Side-chain substitutions in an antibody Fv directed at a HicA family toxin

The binder covered a surface of the target made up of one face of a helix, the loop after it, a neighbouring proline-containing loop and residues near both chain ends. The target was an addiction module toxin of the HicA family from a Chloroflexota bacterium, and the sequence used may be one domain of it. All structures and binding outcomes were computed, with no affinity measurements behind them.

Target sequence: MLISEARAVAKRDNRVDAMRRNPSSVRFDDLCRLLEDHGFTMRPHSGGSHRVFRHPQLADNLSIPERRPAVRAVYVKKALRAIDAIEEE

Starting Fv: VH: QVQLQQSGAELVRPGTSVKVSCKASGYTFTKQSIQWIKQRPGQGLEWIGVIYPDSGSTDYNANFKGKATLTADKSSSIVYMQLSSLTSDDSAVYFCARLSYYDGYALAYWGQGTTLTVSS VL: DVVMTQTPLSLPVSLGDQASISCSSSQSLQQFSGNNFLHWYLQKPGQSPKLLIYKASNRASGVPDRFSGSGSGTYFTLKISRVEAEDLGVYFCSQNGYFPGTFGGGTKLEIK

Folding the sequences together gives this model.
Amino acid sequence: MLISEARAVAKRDNRVDAMRRNPSSVRFDDLCRLLEDHGFTMRPHSGGSHRVFRHPQLADNLSIPERRPAVRAVYVKKALRAIDAIEEE
Amino acid sequence: QVQLQQSGAELVRPGTSVKVSCKASGYTFTKQSIQWIKQRPGQGLEWIGVIYPDSGSTDYNANFKGKATLTADKSSSIVYMQLSSLTSDDSAVYFCARLSYYDGYALAYWGQGTTLTVSS
Amino acid sequence: DVVMTQTPLSLPVSLGDQASISCSSSQSLQQFSGNNFLHWYLQKPGQSPKLLIYKASNRASGVPDRFSGSGSGTYFTLKISRVEAEDLGVYFCSQNGYFPGTFGGGTKLEIK
């Protein structure tokens, strides 16, 4: 059965590709949802402007500043690199 | 095929240390963390800690700080857990386990378990 | 630490019965996205745990559709629509949304 391989191929997340193409237009809530769908958990808010994410596959936390109407592109790219780091088999 | 193969059962005396191993195969060892879980009869499952083999970084349940030490040998793809100052409370089955990306980052791959008996 | 409480401790059944196991958590497991990082495992005698359900309601690969998970926040249920002999063993719920990850105390599914 090739379910694991089929899931790997089918797991390509169109949101990841879209955000790579246009990282300057990504809303904070959309990035948070993407991160959580990829296994990150948001640490409890302590009142600062940053939201901190932990992933059980990553030793280091990921810190993303909340900003409206969009997250700065550098932080979107940082989040996408973290997702790339956990998606490899 | 992802496999986690653990070392065999241990019978040890109180006050000593023991080192159990977990050999990983079927995936890139340095790209995945390895977690350890304790199971005492009637006590359920208890998470011990995690090691990230690439960096050697570890994180522990507070209940196991000073009791358990996790290390990794990248050249052999083996994770070790050392348990120190053994008491009868350490008698348990110990599992190594790995998360699965495709199963919501739940523990989908488990070793067969290593039984530790601490007998006076 | 997040405390996971399972009920019942023992669930005697006849083959073909519906079975229902509950798990509650001392804190909400629901994330910003609406995901619940709550998982179910079955441990058969002499074996290591096997993942059944991840993120409250998703069946792991190869798990029969007679298993279903539901719930959100602090209360979760695992149901088996028609118990088969291969389903006997100890069921654990687990959370890994908070550090450290924690497990419920287990529910033994056994023949009457």
């Amino acid at each position: 059965m090739l379910i694991s391989e089929a899931r790997a191929v089918a797991k390509r997340d169109n949101r990841v590709d879209a955000m790579r193409r246009n990282p300057s237009s990504v809303r904070f809530d959309d990035l948070c949802r993407l991160l959580e769908d990829h296994g990150f958990t948001m640490r409890p808010h302590s009142g600062g402007s940053h939201r901190v994410f932990r992933h059980p596959q990553l030793a280091d936390n990921l810190s993303i500043p909340e900003r409206r109407p969009a997250v700065r592109a550098v932080y979107v790219k940082k989040a996408l690199r973290a997702i790339d780091a956990i998606e490899e088999e | 095929q992802v496999q986690l193969q653990q070392s065999g059962a241990e019978l040890v005396r109180p006050g000593t240390s023991v080192k159990v191993s977990c050999k990983a195969s079927g995936y890139t060892f340095t790209k995945q963390s390895i977690q350890w879980i304790k199971q005492r009869p009637g006590q359920g499952l208890e998470w011990i800690g995690v090691i990230y083999p690439d960096s050697g970084s570890t994180d522990y349940n507070a209940n196991f700080k000073g009791k358990a030490t996790l290390t990794a040998d990248k050249s052999s793809s083996i994770v070790y857990m050392q348990l120190s100052s053994l008491t009868s409370d350490d008698s348990a089955v110990y599992f190594c386990a790995r998360l699965s990306y495709y199963d919501g980052y739940a523990l989908a791959y488990w070793g067969q378990g290593t039984t530790l008996t601490v007998s006076s | 630490d997040v405390v996971m409480t399972q009920t019942p401790l023992s669930l005697p059944v006849s083959l073909g019965d519906q079975a229902s196991i509950s798990c509650s958590s001392s804190q909400s497991l629901q994330q910003f996205s609406g995901n619940n990082f709550l998982h179910w495992y079955l441990q058969k005698p002499g074996q290591s745990p096997k993942l059944l359900i991840y993120k409250a309601s998703n069946r792991a690969s190869g798990v029969p559709d007679r298993f279903s998970g539901s719930g959100s926040g602090t209360y979760f249920t695992l149901k088996i629509s028609r118990v088969e002999a291969e389903d006997l063993g100890v069921y654990f719920c687990s959370q890994n949304g908070y550090f450290p990850g924690t497990f419920g105390g287990g529910t033994k599914l056994e023949i009457k």

Numbering ran sequentially along each chain shown. Initially, the light chain lay against target D29–M42, while the heavy chain chiefly covered target R54–A59 and reached both termini. Each candidate was built from, and compared with, the best design up to that point, called the incumbent.

(1) When heavy-chain T28N, S33T and Y52N were introduced into the starting design, predicted binding was greatly weakened. No reliable binding mode emerged. Heavy-chain S33 in CDR-H1 and Y52 in CDR-H2 had both hydrogen-bonded to the target P56 backbone, whereas heavy-chain T28 had only grazed target E89. A disturbed grip on the P56 loop was a plausible cause.

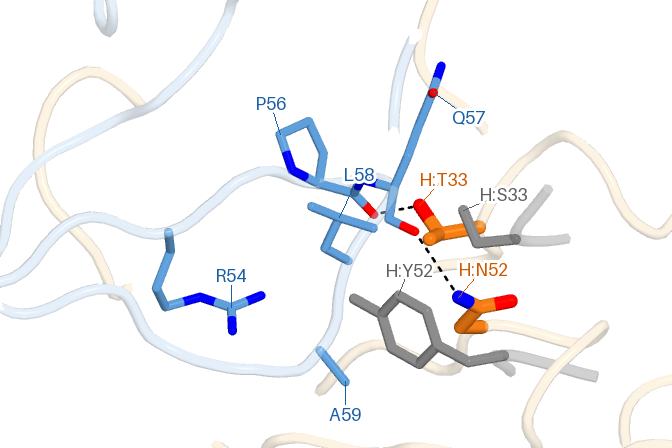
Heavy-chain Y52N and S33T beside target P56–A59, with old side chains gray, new ones orange and target residues blue. These views use one predicted model apiece and draw its polar contacts as dashes; the discussion ignores those that don't recur across predictions.

(2) With heavy-chain Y52Q and light-chain N96I and F99R introduced, predicted affinity rose sharply, and this candidate became the incumbent. Heavy-chain Q52 hydrogen-bonded to the backbone of target A59, where the tyrosine had bonded to P56. In CDR-L3, light-chain I96 added a nonpolar contact with target P56. Light-chain R99 lay against target R54, as the phenylalanine had, but also bonded to the backbone of target H55, L58 and A59. These bonds may have outweighed the repulsion between the arginines, although no substitution could be credited alone.

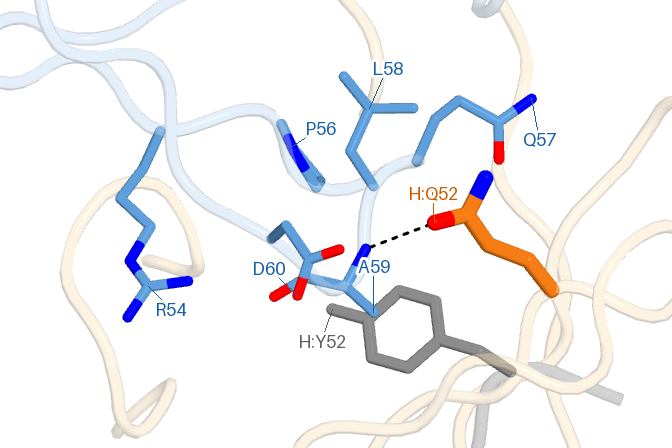
Heavy-chain Y52Q beside target P56, Q57, L58 and A59.

(3) For heavy-chain Q32K, D59H, S100K and Y109V, the prediction was that binding deteriorated. Heavy-chain H59 lost the aspartate's salt bridge to target R54, K32 lost a hydrogen bond to target Q57, and V109 lost one to target E89. A new salt bridge from heavy-chain K100 to target E5 apparently did not compensate.

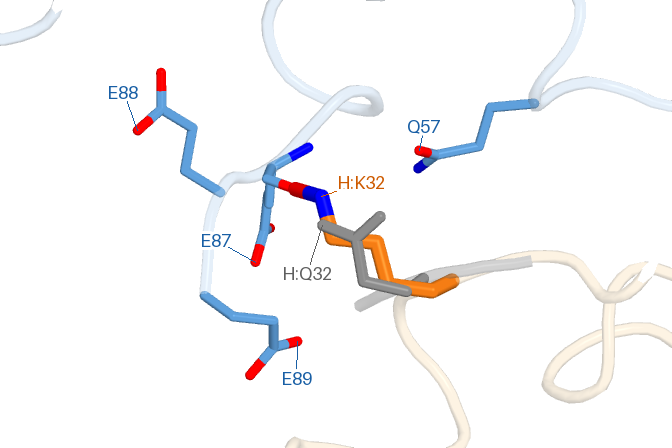
Heavy-chain Q32K beside target Q57 and E87–E89.

(4) The candidate carrying heavy-chain R98Q and Y105D with light-chain F32Y and F37I showed greatly diminished predicted binding. It could not be placed on the target with confidence. The substitutions removed the salt bridge from heavy-chain R98 to target E89 and the ring of heavy-chain Y105, which had rested on target H38, G39 and H55. They also altered both CDR-L1 phenylalanines, so the cause could not be localized.

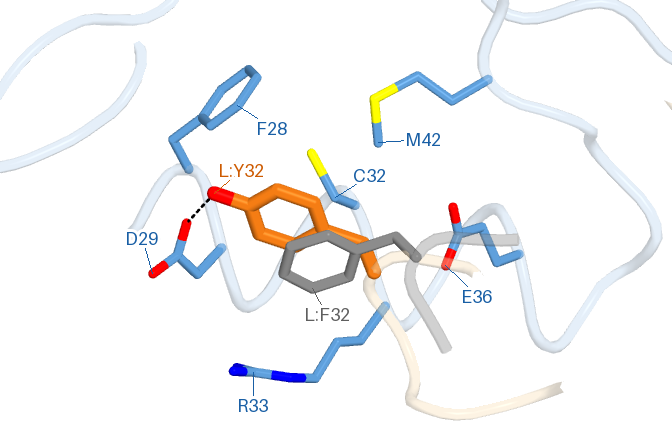
Light-chain F32Y beside target D29, C32, R33, E36 and M42.

(5) Heavy-chain S57A and D59N with light-chain G97T were judged a large setback for predicted binding. Neutral heavy-chain N59 still touched target A59 but formed no salt bridge with R54, while heavy-chain position 57 remained peripheral. Light-chain T97 pressed on target T41, and light-chain Q31 lost its bond to the target F40 backbone. The lost charge, crowding at the former glycine, or both could have been responsible.

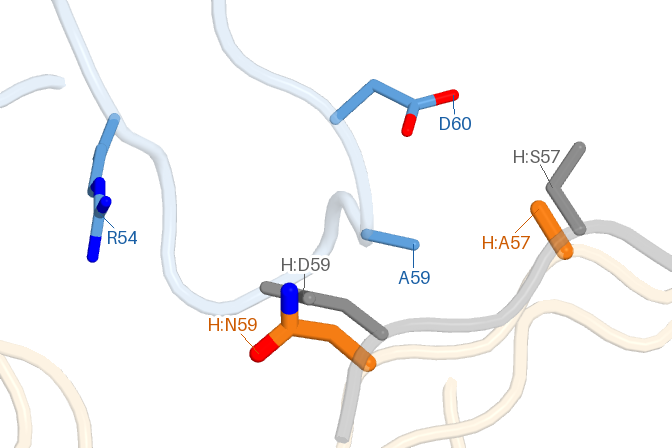
Heavy-chain D59N and S57A beside target R54, A59 and D60.

(6) When heavy-chain S33R and light-chain S33T, G97M and Y98R were introduced, predicted binding was severely weakened. No dependable complex was obtained. Heavy-chain S33 had bonded closely to both the side chain and backbone of target Q57, where an arginine may not have fitted. The candidate also added bulk at light-chain position 97 and removed the tyrosine lying on target T41 and P44.

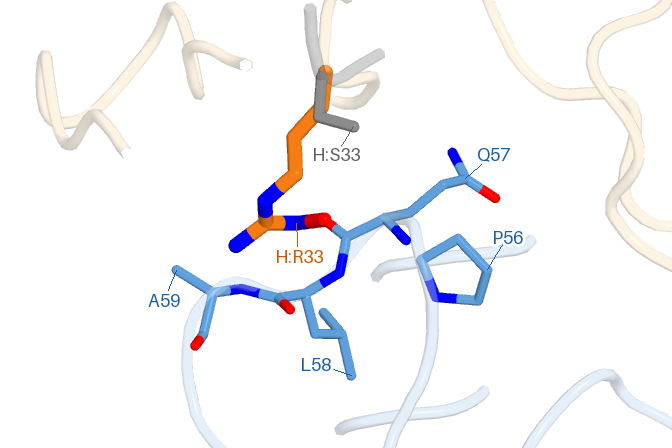
Heavy-chain S33R beside target P56–A59.

(7) With heavy-chain L99A introduced, predicted affinity held steady, and the incumbent was retained. The CDR-H3 leucine had packed against target P56 and Q57, which alanine scarcely reached. Heavy-chain Y105 gained contact with both while leaving target H38, and this may have offset the smaller side chain.

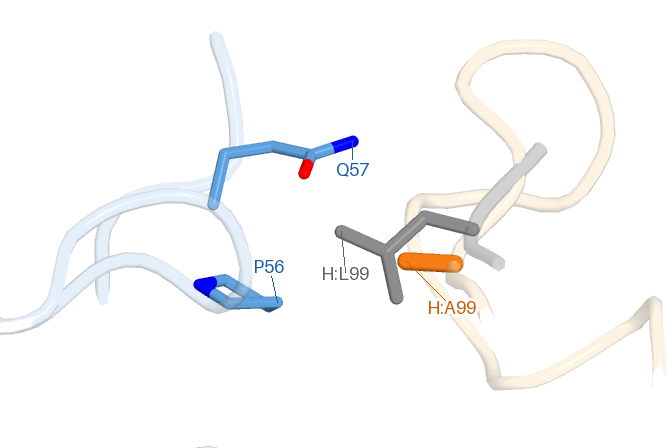
Heavy-chain L99A beside target P56 and Q57.

(8) For heavy-chain Y101K, the prediction was that binding improved, and the substitution was carried forward. The CDR-H3 tyrosine had rested on target E88 and bonded to it through its own backbone. Lysine formed salt bridges with target E87 and E89 and hydrogen-bonded to the E87 backbone. Since it was the only substitution, a flexible positive side chain appeared to suit this acidic tail better than a neutral ring.

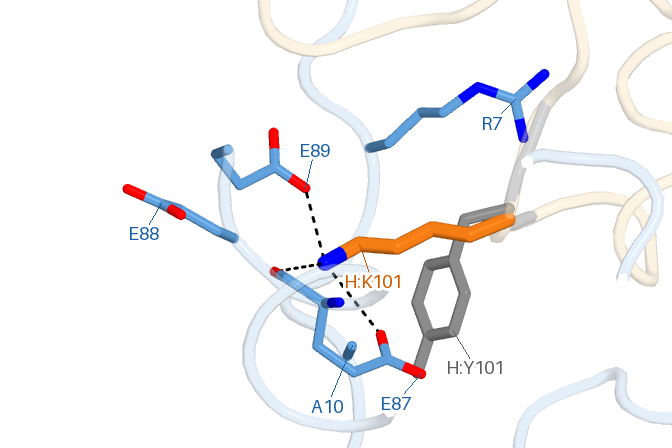
Heavy-chain Y101K beside target E87, E88 and E89.

(9) In the candidate carrying heavy-chain Y105F and L107F with light-chain F37Y, predicted binding was preserved, and the incumbent stood. Heavy-chain F105 gave up hydrogen bonds to target H38 and E87 but extended its packing to Q57 and I86. Light-chain Y37 gained a bond to the target E36 backbone, and heavy-chain position 107 remained out of contact. Gains and losses seemed to balance.

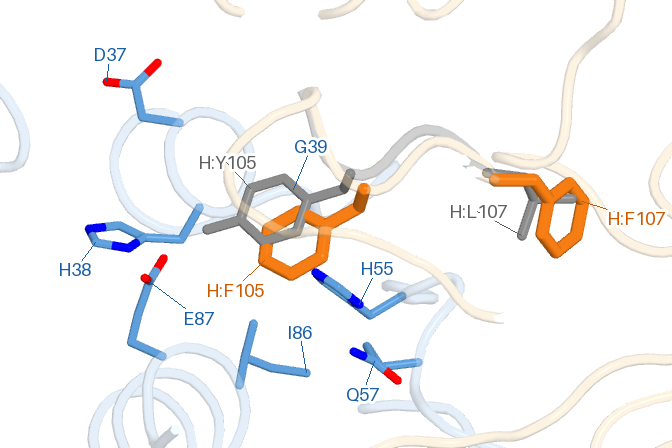
Heavy-chain Y105F and L107F near target H38, G39, H55, Q57 and I86.

(10) Heavy-chain Q52E and S55T with light-chain S33T were judged neutral for predicted binding and were not adopted. Heavy-chain E52 reproduced the glutamine's contacts with target L58 and A59, and heavy-chain position 55 stayed clear of the target. Light-chain T33 kept the serine's hydrogen bonds to target E36, consistent with either small hydroxyl residue serving there.

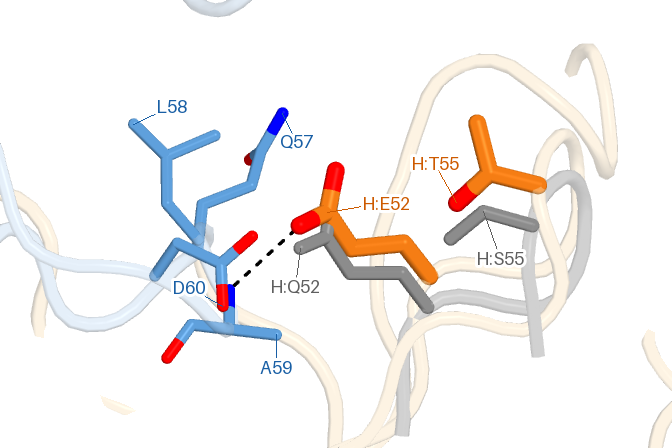
Heavy-chain Q52E and S55T near target L58, A59 and D60.

(11) When heavy-chain S57T and light-chain S33D, S61T and Y98L were introduced, predicted binding was weakened. Light-chain D33 lost the side-chain hydrogen bond to target E36 and placed a negative charge beside target E36 and D37, a likely penalty. Light-chain L98 traded contact with target P44 for R43, heavy-chain T57 met target A59, and light-chain position 61 made no contact.

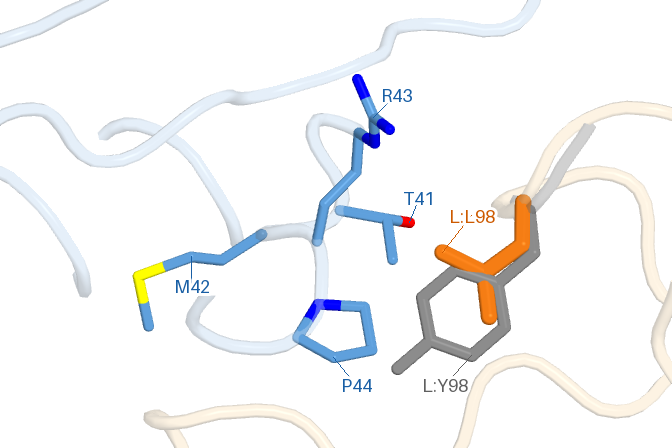
Light-chain Y98L beside target T41–P44.

(12) With heavy-chain Q32R, Q52Y and K101Y and light-chain F32M introduced, predicted affinity fell. The binder shifted on the target. Heavy-chain R32 formed a salt bridge with target E88, and the restored heavy-chain Y52 bonded to the target P56 and L58 backbone. However, the salt bridges of heavy-chain K101 disappeared, and light-chain M32 did not reach target M42. The reversal at heavy-chain position 101 probably contributed, given candidate 8.

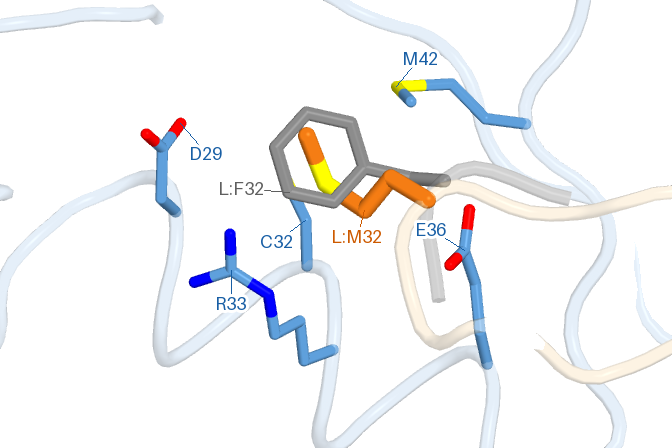
Light-chain F32M beside target D29, C32, R33, E36 and M42.

(13) For heavy-chain D103E with light-chain Q31L and I96P, the prediction was that binding held steady, so none was kept. Light-chain L31 exchanged a hydrogen bond to the target F40 backbone for packing against T41. Light-chain P96 maintained the nonpolar contact with target P56, and heavy-chain position 103 engaged the target with neither acid.

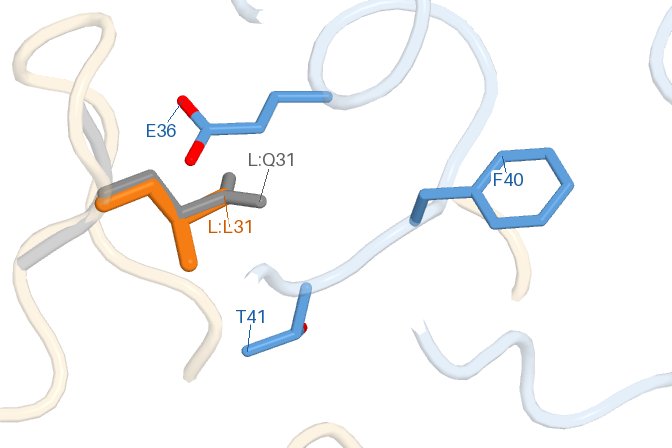
Light-chain Q31L beside target E36, F40 and T41.

(14) The candidate carrying heavy-chain Y102R with light-chain Q31F and G97I showed greatly diminished predicted binding. Heavy-chain Y102 had lain against target R7 and bonded to E89, whereas arginine made no stable contact, possibly because R7 repelled it. Light-chain F31 lost the bond to target F40, and both it and light-chain I97 pressed on target T41. Crowding there was another possible cause.

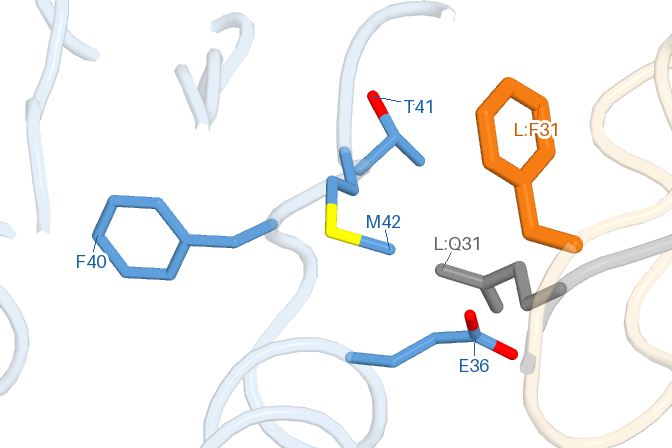
Light-chain Q31F beside target E36 and F40–M42.

(15) Heavy-chain Q32L was judged detrimental to predicted binding. In this incumbent the glutamine only brushed target Q57, and leucine instead packed against target E88. Meanwhile, heavy-chain K31 lost its salt bridge to target E88, and heavy-chain S33 lost a hydrogen bond to target Q57. The substitution therefore seemed to act by unsettling its polar neighbours in CDR-H1.

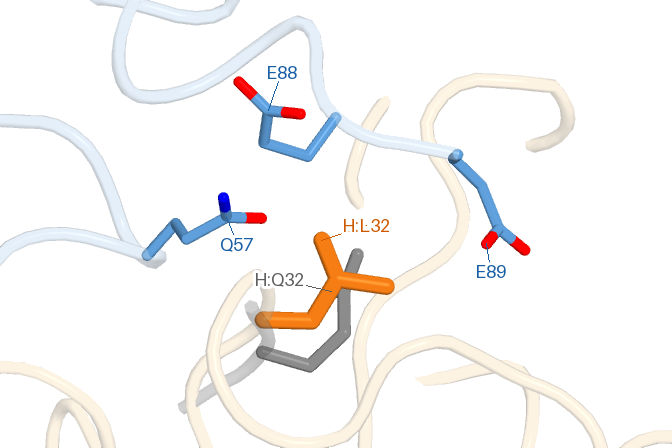
Heavy-chain Q32L beside target Q57, E88 and E89.

(16) When light-chain G101I was introduced, predicted binding was essentially unchanged, and the incumbent remained. Neither residue made stable contact with the target from this CDR-L3 position. Hydrogen bonds from heavy-chain S33 to target Q57 and from heavy-chain Y105 to target H38 were lost without evident cost.

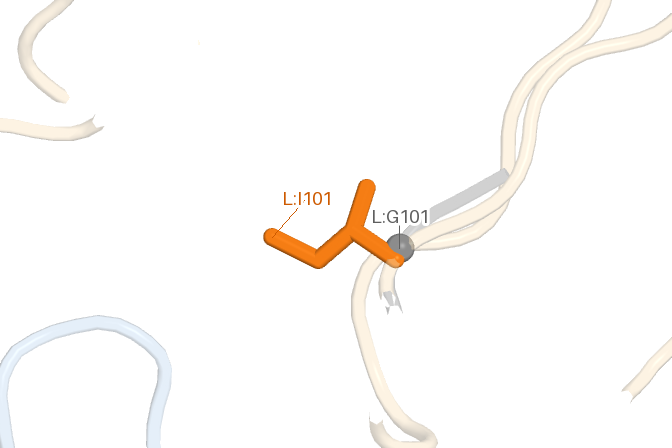
Light-chain G101I, with no target residue close enough to be drawn.

(17) With heavy-chain Y105F and L107F and light-chain F37Y and G101I introduced, predicted affinity rose, and this candidate became the incumbent. It united candidates 9 and 16, each neutral separately. Heavy-chain F105 again reached target Q57 and I86, while the light-chain Y37 hydroxyl allowed bonds to the backbone of target E36, D37 and G39. Heavy-chain R98 and S100 engaged target E88 as heavy-chain K31 released it. Heavy-chain F107 made no contact and light-chain I101 only skimmed target P56, so any contribution from them was probably indirect.

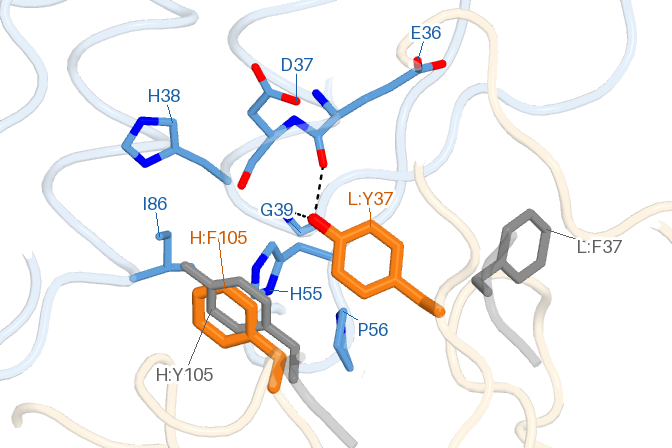
Heavy-chain Y105F and light-chain F37Y beside target E36–G39, H55 and I86.

(18) For heavy-chain D103G with light-chain F32A and Y37L, the prediction was that binding deteriorated. Light-chain A32 kept its backbone bond to target E36 but lost the ring's packing against D29, C32 and R33. Light-chain L37 could not reproduce the tyrosine's hydrogen bonds. Heavy-chain position 103 remained out of contact, making the two lost aromatic residues the likelier explanation.

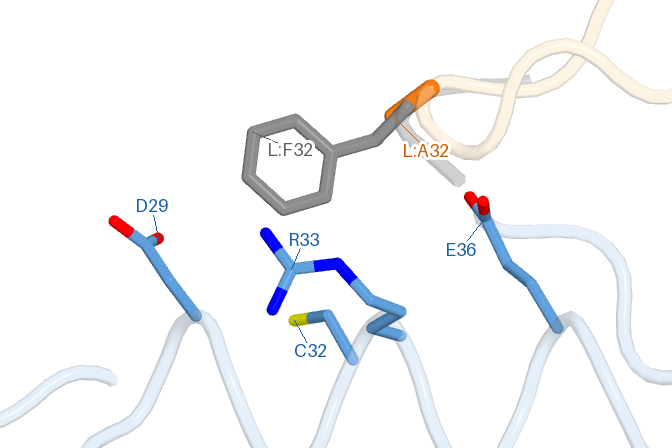
Light-chain F32A beside target D29, C32, R33 and E36.

Candidate 17 was the best design overall, with a confidently modelled interface and far stronger predicted binding than the start. It carried heavy-chain Y52Q, Y101K, Y105F and L107F and light-chain F37Y, N96I, F99R and G101I.

Final Fv: VH: QVQLQQSGAELVRPGTSVKVSCKASGYTFTKQSIQWIKQRPGQGLEWIGVIQPDSGSTDYNANFKGKATLTADKSSSIVYMQLSSLTSDDSAVYFCARLSKYDGFAFAYWGQGTTLTVSS VL: DVVMTQTPLSLPVSLGDQASISCSSSQSLQQFSGNNYLHWYLQKPGQSPKLLIYKASNRASGVPDRFSGSGSGTYFTLKISRVEAEDLGVYFCSQIGYRPITFGGGTKLEIK

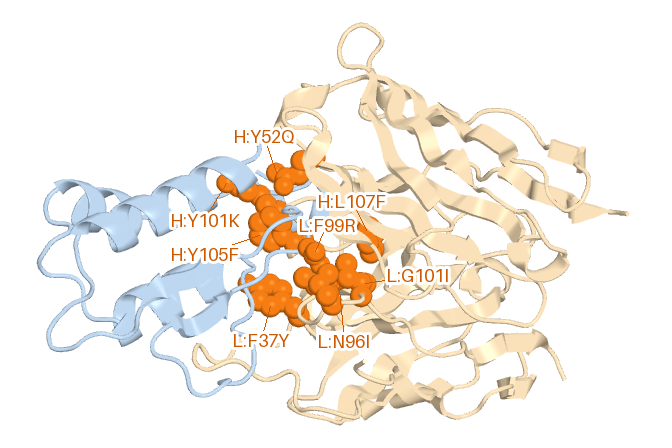
The final complex, with the target pale blue, the binder pale orange and side chains that differ from the start as orange spheres.

Against the target R54–A59 loop, the predictions favored hydrogen-bonding side chains: serine at heavy-chain 33, glutamine or glutamate at heavy-chain 52 and arginine at light-chain 99. These were accompanied by aspartate at heavy-chain 59, opposite target R54, and a nonpolar residue at light-chain 96, on target P56. At the acidic target tail they favored lysine at heavy-chain 101, supported by heavy-chain R98 and Y102. Along the target helix and the following loop, they favored aromatic rings at light-chain 32 and heavy-chain 105, a small hydroxyl residue at light-chain 33 and, in the final combination, tyrosine at light-chain 37.

The predictions argued directly against leucine at heavy-chain 32. Less certainly, because these substitutions were only tested alongside others, they argued against enlarging light-chain G97 or heavy-chain S33, removing the charge of heavy-chain D59, shrinking light-chain F32, and placing an acid opposite target E36 and D37.